# A Nanobody Against a Response Regulator Domain, Round by Round

Our target is a response regulatory domain from Pseudomonadota: MKLLLAEDDLRNRDMLSRRLRRRGLDVIEAVDGLEAVSAAQQSSPDIILMDLAMPNMNGWDAIERIRSHDVSTPIIVLTAHSLNGERARALSLGAQAYLTKPVDFDALLDTLEKLANP

The binder is a nanobody, and it starts out as: QVQLQESGGGLVQAGGSLRLSCAASGNLLSLPIVGWYRQAPGKERELVASITIGGKTNYADSVKGRFTISRDNAKNTVYLQMNSLKPEDTAVYYCAALALVASPDSPIGYPTELYWGQGTQVTVSS

Modelled complex:
């Protein structure tokens, strides 16, 4: 399974990437929304993990840009806050799940399983 | 459970028109995004057009100016008007919808789920 991880924080990105790769996933990393949009098109990932607060292009704009060319690839939002408005907005833009940071890795794996095998 | 029912496909001569419909039914609350995909024999499935609940549309370069996507939210139905059809438009057309689903057992709100129609054949003859 090819996974795109868009996260600007080096420590979070490295930790998640290492743990995901240990589980046998092929992880493509993006450090901002612009890289995420580009990688989504070029690498055709099976699933996207998208942090909302990123430089250059935030996750909100990245989701919208990706969905203008791809309705089907699952997008999981990573958010620092569990604000009801952010959750509703992410889902209405076409995210299929959200997880709060710090990421509970068991919850992440459960979500990946559900979205990869609907 | 949400179901998508496509209709409107068929055989048409080049230069002709067809209108595809995708009607969604079931325990859905809304359709944030709906897209039409097509797959020609031996080719990968490609997104042709998409429309958001707010009415924002996007089109593949190959269909711009010829195809128009629209939606009727009261009927949970999305349409693809295909004009000036060419033989290369021949494909199975699939409706894909991200649906916000009413789930009484969801503790975190309403999940968004991806659904596909079974496809409708469009054949454009020379």
């Amino acid at each position: 399974m090819k996974l795109l991880l868009a996260e600007d924080d080096l420590r979070n990105r490295d930790m998640l990437s290492r743990r995901l790769r240990r589980r046998g996933l092929d992880v493509i990393e993006a450090v901002d929304g612009l890289e995420a949009v580009s990688a989504a098109q070029q690498s055709s990932p099976d699933i996207i993990l998208m942090d909302l607060a990123m430089p250059n292009m935030n996750g909100w704009d990245a989701i919208e840009r990706i969905r203008s060319h791809d309705v089907s690839t699952p997008i999981i939002v990573l958010t620092a806050h569990s604000l009801n408005g952010e959750r509703a907005r992410a889902l209405s833009l076409g995210a299929q799940a959200y997880l709060t940071k710090p990421v509970d890795f068991d919850a992440l794996l459960d979500t990946l399983e559900k979205l990869a095998n609907p | 459970q949400v179901q998508l029912q496509e209709s409107g496909g068929g055989l048409v001569q080049a230069g002709g028109s067809l209108r595809l419909s995708c009607a969604a039914s079931g325990n859905l609350l809304s359709l944030p995004i709906v897209g039409w995909y097509r797959q020609a024999p031996g080719k990968e499935r490609e997104l042709v057009a998409s429309i958001t609940i707010g009415g924002k549309t996007n089109y593949a370069d190959s269909v711009k100016g010829r195809f128009t996507i629209s939606r009727d939210n009261a009927k949970n139905t999305v349409y693809l008007q295909m004009n000036s059809l060419k033989p290369e438009d021949t494909a199975v057309y699939y409706c894909a919808a991200l649906a916000l689903v009413a789930s009484p057992d969801s503790p975190i709100g309403y999940p968004t789920e991806l659904y596909w129609g079974q496809g409708t054949q469009v054949t454009v003859s020379s």

Response regulators are bacterial signalling proteins, typically switched by phosphorylation. Everything here, structures and outcomes alike, is computed rather than measured.

Let's look at the site. On the target, a helix end carrying R67, S68 and H69 runs into a loop with D70, V71 and S72. Beside it sit the helix residues R87, A88, L91 and S92, then a second loop, G94 to Q96. So we have nonpolar patches, exposed backbone and some positive charge.

In the starting model, the binder's L98, in CDR3, reaches furthest, touching the target's R67, V71, G94 and Q96. I33, in CDR1, also rests on R67 and V71. L114 and W116 cover S72, L47 sits against H69, N58 meets S68, and P32 meets S92. Y37 hydrogen-bonds to the backbone of V71, and K56 pairs with the target's E64. Both chains have residues numbered around 110, so I'll say whose is whose.

Each round starts from the working design, the best so far.

## Round 1: S50D and I108F

We swap S to D at position 50, in CDR2, and I to F at position 108, in CDR3. Here's what the pair is predicted to do to this binder: it lowers affinity by a wide margin. The working design stays as it was. Before the swaps, S50 makes only light contact with the target's R67, S68 and V71, and I108 grazes R87 and Y98. Afterwards the model finds no placement it trusts, so there are no new contacts to read. D50 might even have been expected to like R67, so charge alone doesn't explain this, and the two swaps can't be separated.

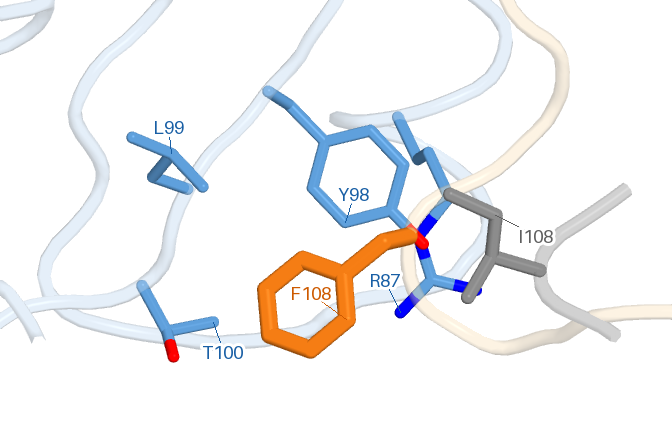
I108F, laid onto the earlier pose: old side chain gray, new one orange, and target residues R87, Y98, L99 and T100 blue. Dashes in these pictures mark polar contacts in a single prediction; the text goes by what most predictions agree on, which may be fewer bonds.

## Round 2: A99G and A102R

Both swaps are in CDR3: A to G at position 99, and A to R at position 102. Together they weaken predicted binding to the target severely, so neither is carried forward. Neither alanine has a steady contact with the target to lose, and the variant has no reliable pose. The contacts simply don't explain this one.

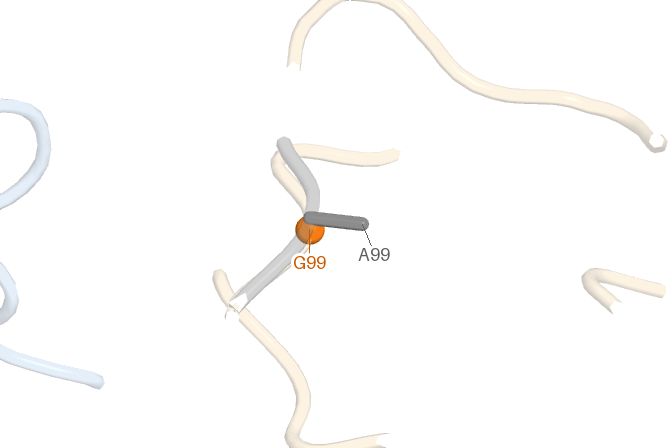
A99G, with no target residue close enough to be drawn.

## Round 3: P32T and I108P

Now P becomes T at position 32, in CDR1, and I becomes P at position 108, in CDR3. My guess, going by the model, is that this pair strengthens binding, and plainly so. Both swaps go into the working design. T32 still rests on the target's S92, as P32 did, while P108 has no steady contact in place of I108's light ones. Elsewhere, L47 now reaches V71 and the binder's Y110 reaches the target's T111, but L98 lets go of R67 and V71. With gains and losses mixed, the contacts don't settle which swap helps.

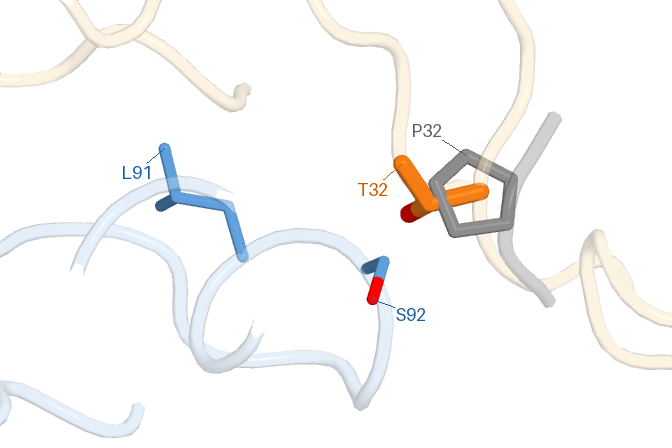
P32T, with target residues L91 and S92.

## Round 4: G109L and L114M

Two CDR3 swaps: G to L at position 109, and L to M at position 114. Here's what they're predicted to do to this binder: they lower affinity drastically. The working design stands. G109 only brushes the target's Q96, A97 and Y98. L109 rests on L99, and its backbone hydrogen-bonds with that of Y98. M114 keeps the S72 contact, and T112 gains L91 and a hydrogen bond to the backbone of A95. On paper that's a richer interface, so the contacts don't account for the drop.

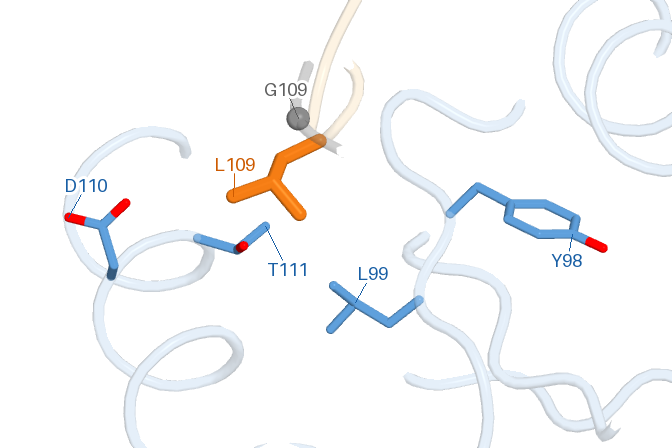
G109L, with target residues Y98, L99, D110 and T111.

## Round 5: Y110F

One swap, in CDR3: Y to F at position 110. It leaves predicted binding to the target about unchanged, and the working design keeps its tyrosine. Y110 lies against the target's T111 and K114. F110 keeps both and adds A97 and L115. The swap removes a hydroxyl and spares the aromatic ring, so the ring is probably what matters here.

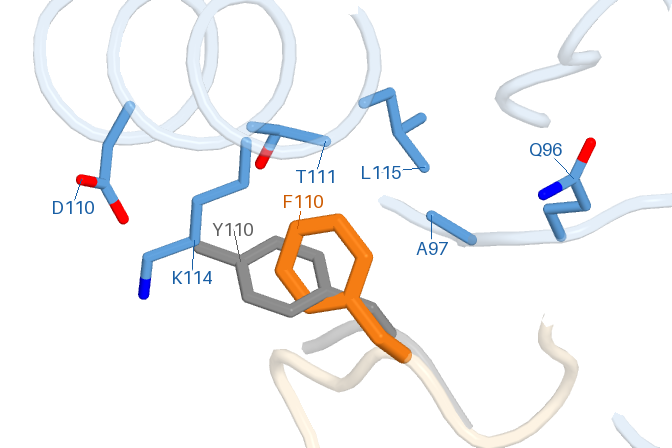
Y110F, with target residues Q96, A97, D110, T111, K114 and L115.

## Round 6: I33R and Y110R

Arginine goes in twice: for I at position 33, in CDR1, and for Y at position 110, in CDR3. My guess, from the model, is that this pair weakens binding, and by a lot. Neither swap is kept. I33 had been resting on the target's R67 and V71, and Y110 on T111 and K114. The variant has no pose to trust. Both arginines would bring positive charge towards positive charge, R67 in one case and K114 in the other, so repulsion may contribute. Which swap costs more, we can't say.

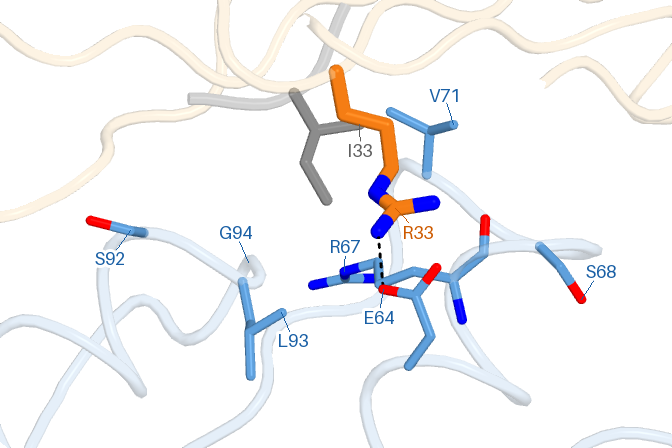
I33R, with target residues E64, R67, S68, V71, S92, L93 and G94.

## Round 7: I33L

Back to position 33 in CDR1, this time I to L. Here's what it's predicted to do to this binder: it keeps affinity about the same. The working design retains I33. L33 holds on to the target's R67 and V71 and adds G94. T112 gains a backbone-to-backbone hydrogen bond with Q96, while the binder's Y110 loses T111. Leucine and isoleucine are alike in size and greasiness, which likely explains the tie.

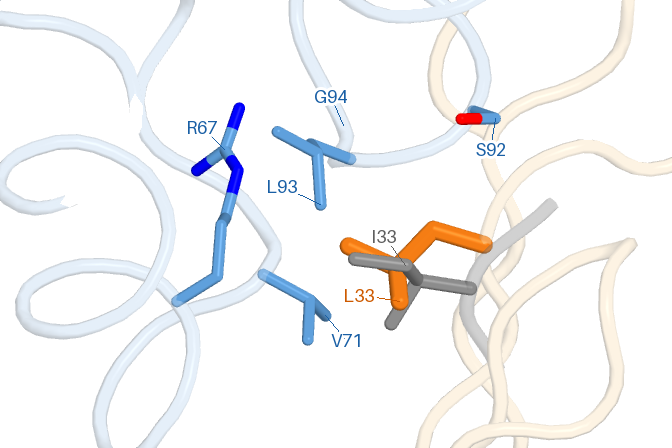
I33L, with target residues R67, V71, S92, L93 and G94.

## Round 8: G35D and L98W

We swap G to D at position 35, in CDR1, and L to W at position 98, in CDR3. Together they weaken predicted binding to the target very strongly, and the working design is unchanged. G35 lightly touches the target's V71, and L98 rests on G94 and Q96. With the swaps, no dependable pose emerges. Both new side chains are larger than the old, so crowding is a fair suspicion, though the round can't assign blame.

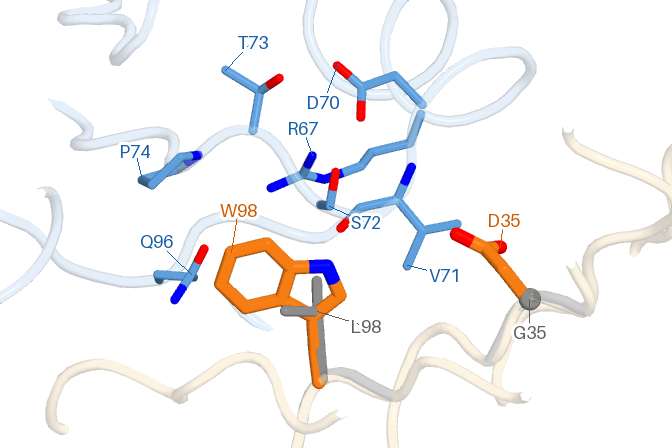
L98W and G35D, laid onto the earlier pose, with target residues R67, D70, V71, S72, T73, P74 and Q96.

## Round 9: E113Q and L114A

Neighbours in CDR3: E to Q at position 113, and L to A at position 114. My guess, again from the model, is that the pair weakens binding, by a large step. Neither is carried forward. E113 had only light contact with the target's Q96, and Q113 now rests on P118. A114 still touches S72, but with a much smaller side chain. The whole pose shifts: L98 gains V71, and the binder's Y110 loses the target's K114. The smaller nonpolar surface at 114 may hurt, but E113Q came along too.

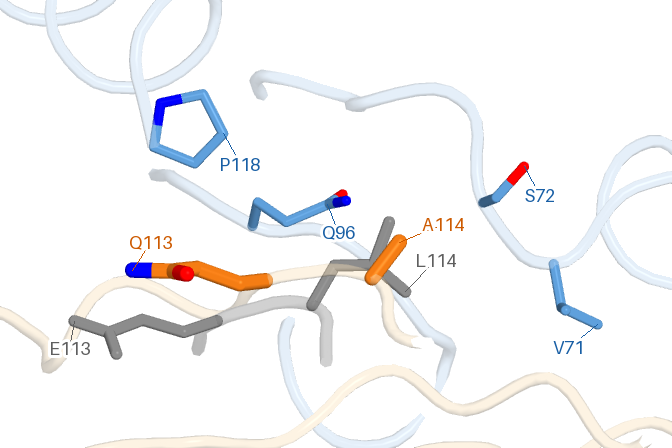
L114A and E113Q, with target residues V71, S72, Q96 and P118.

## Round 10: L114N

Position 114 by itself now, L to N. Here's what it's predicted to do to this binder: it lowers affinity massively. The working design keeps L114, which rests on the target's S72. With N114 there's no credible pose. This swap is alone, so the loss belongs to it. A polar amide has replaced a greasy side chain, and that is probably the trouble.

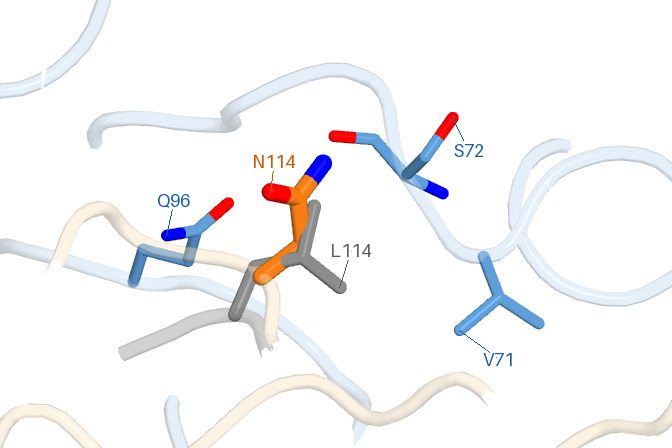
L114N, laid onto the earlier pose, with target residues V71, S72 and Q96.

## Round 11: L114T

Same position, L to T. It weakens predicted binding to the target, again by a wide margin, and L114 stays. The S72 contact can't be counted on any more, because the model doesn't commit to a pose. Threonine is smaller than leucine and carries a hydroxyl, so it likely offers too little nonpolar surface.

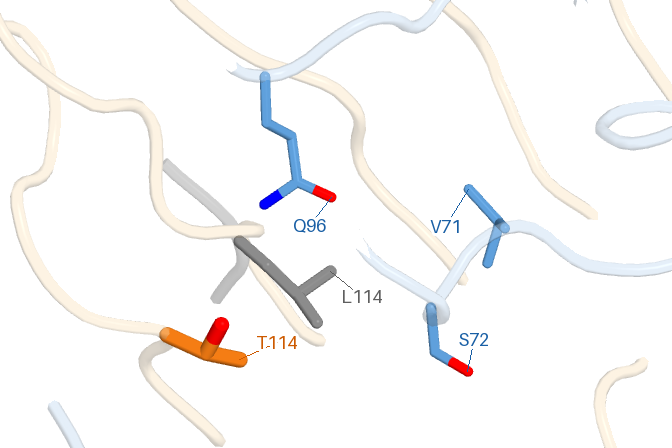
L114T, with target residues V71, S72 and Q96.

## Round 12: G35S and A96D

G becomes S at position 35, in CDR1, and A becomes D at position 96, in CDR3. My guess, following the model, is that together they weaken binding badly. The working design doesn't move. Both original residues sit lightly against the target's V71, and the variant gives no firm pose. A charged aspartate near a nonpolar valine looks like a poor match, but G35S may share the cost.

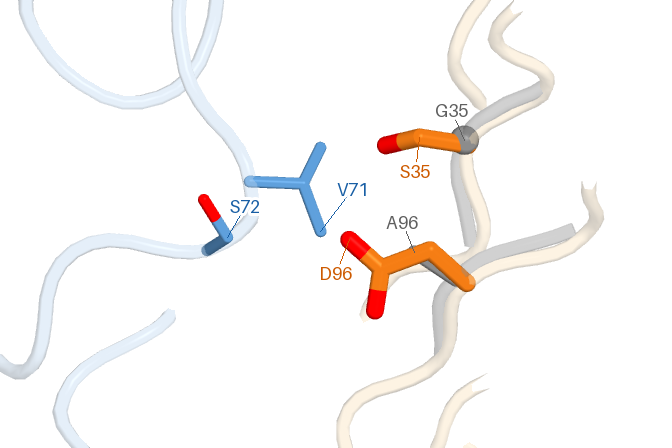
A96D and G35S, laid onto the earlier pose, with target residues V71 and S72.

## Round 13: G35N

Position 35 alone, G to N. Here's what it's predicted to do to this binder: it lowers affinity profoundly. G35 remains in the working design. Its light touch on the target's V71 gives way to no trustworthy pose. Glycine has no side chain, so there may be little room here for one.

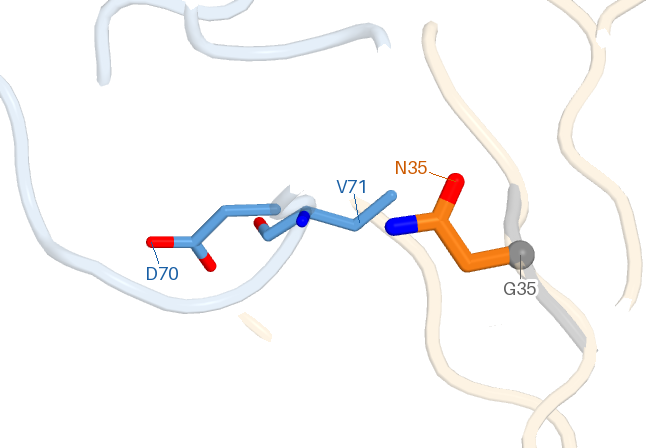
G35N, laid onto the earlier pose, with target residues D70 and V71.

## Round 14: P111I

In CDR3, P becomes I at position 111. The swap strengthens predicted binding to the target, a plain gain, and I111 joins the working design. Oddly, its own contact fades: P111 rested on the target's L91, and I111 only grazes it. The changes are elsewhere. S50 now hydrogen-bonds to the backbone of S68, and L98 regains R67 and V71. The cost is K56's salt bridge with E64, plus the binder's Y110 letting go of T111 and K114. Presumably the gains outweigh those losses.

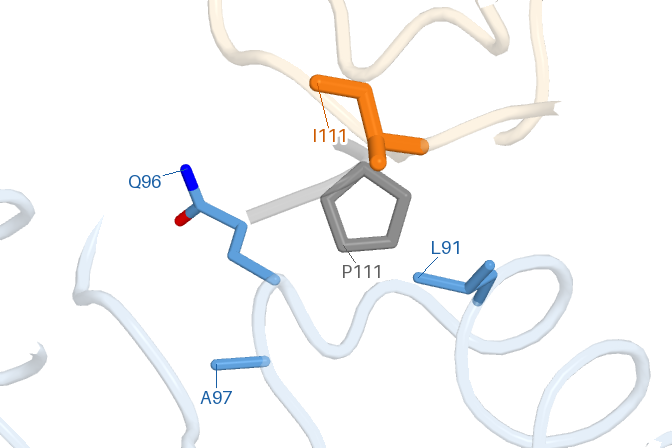
P111I, with target residues L91, Q96 and A97.

## Round 15: S50W

S goes to W at position 50, in CDR2. My guess, on the model's evidence, is that this weakens binding enormously. S50 stays. It had been hydrogen-bonding to the backbone of the target's S68, and W50 leaves no pose to rely on. Tryptophan is far larger than serine, so it probably crowds the site.

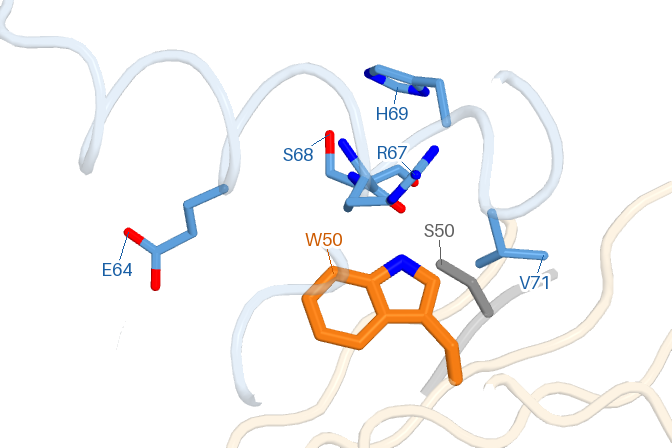
S50W, with target residues E64, R67, S68, H69 and V71.

## Round 16: I33L and Y110F

Two familiar swaps, now together: I to L at position 33 and Y to F at position 110. Here's what they're predicted to do to this binder: they lower affinity, clearly though not drastically. The working design keeps I33 and Y110. L33 holds the target's R67 and V71 and adds G94, while F110 trades L91 for K114 and L115. The pose shifts. T32 gains L91, Y37 gains V71 and I53 gains S92, but S50 loses its hydrogen bond to S68, and L98 loses R67 and V71. Those losses probably matter most. Each swap alone was about neutral, but that was before P111I.

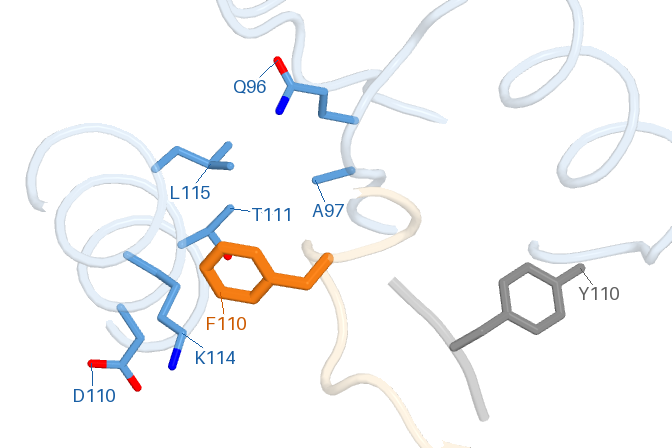
Y110F, with the old binder laid onto the new pose and target residues Q96, A97, D110, T111, K114 and L115.

## Round 17: S50H

Position 50 once more, S to H. It weakens predicted binding to the target drastically, and S50 stays put. Its hydrogen bond to the backbone of S68 can't be relied on, as the variant has no secure pose. Histidine is polar too, so polarity isn't enough; its greater size may be the problem.

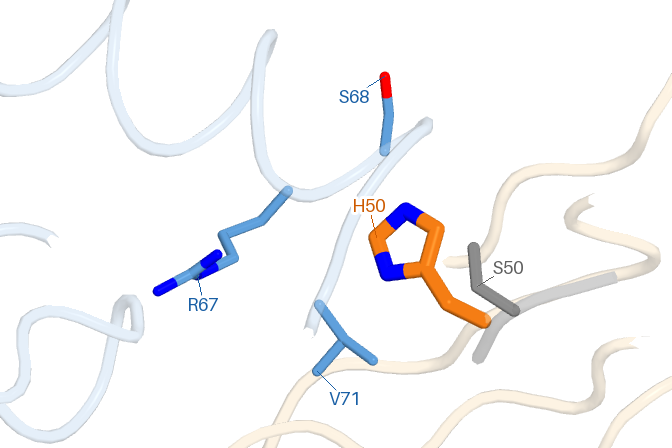
S50H, with target residues R67, S68 and V71.

## Where the design ends up

The best design overall carries P32T, I108P and P111I, and is predicted to bind far better than the start: QVQLQESGGGLVQAGGSLRLSCAASGNLLSLTIVGWYRQAPGKERELVASITIGGKTNYADSVKGRFTISRDNAKNTVYLQMNSLKPEDTAVYYCAALALVASPDSPPGYITELYWGQGTQVTVSS

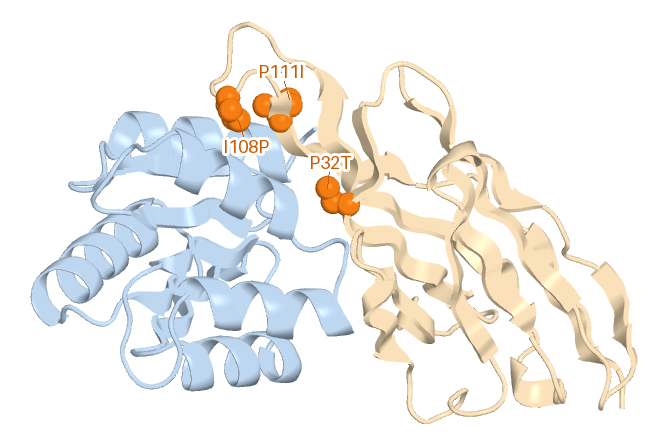
The whole final complex, target pale blue and binder pale orange, with the changed side chains as orange spheres.

## What this target wants from a binder

The predictions favor a nonpolar core with a few well-placed hydrogen bonds. L98 is its broadest contact, on the target's R67, V71, G94 and Q96. I33 supports it, and leucine did equally well there in one background. At position 114, keep leucine: asparagine and threonine each fail alone, while alanine and methionine were tried only alongside other swaps. Y110, L100 and P108 all rest on L91, and an aromatic ring at 110 looks sensible.

Around that core, the side chains of Y37, S50, N58 and T112 hydrogen-bond to the target's backbone. Position 50 favors small serine: tryptophan and histidine each fail alone, and aspartate fails in a pair. Position 35 favors glycine, since asparagine fails alone and aspartate and serine fail in company.

Be wary of positive charge near R67 and K114, though that warning rests on one paired round. P111I earns its place by itself; P32T and I108P earn theirs only as a pair. And whether any of these designs really binds is still unknown.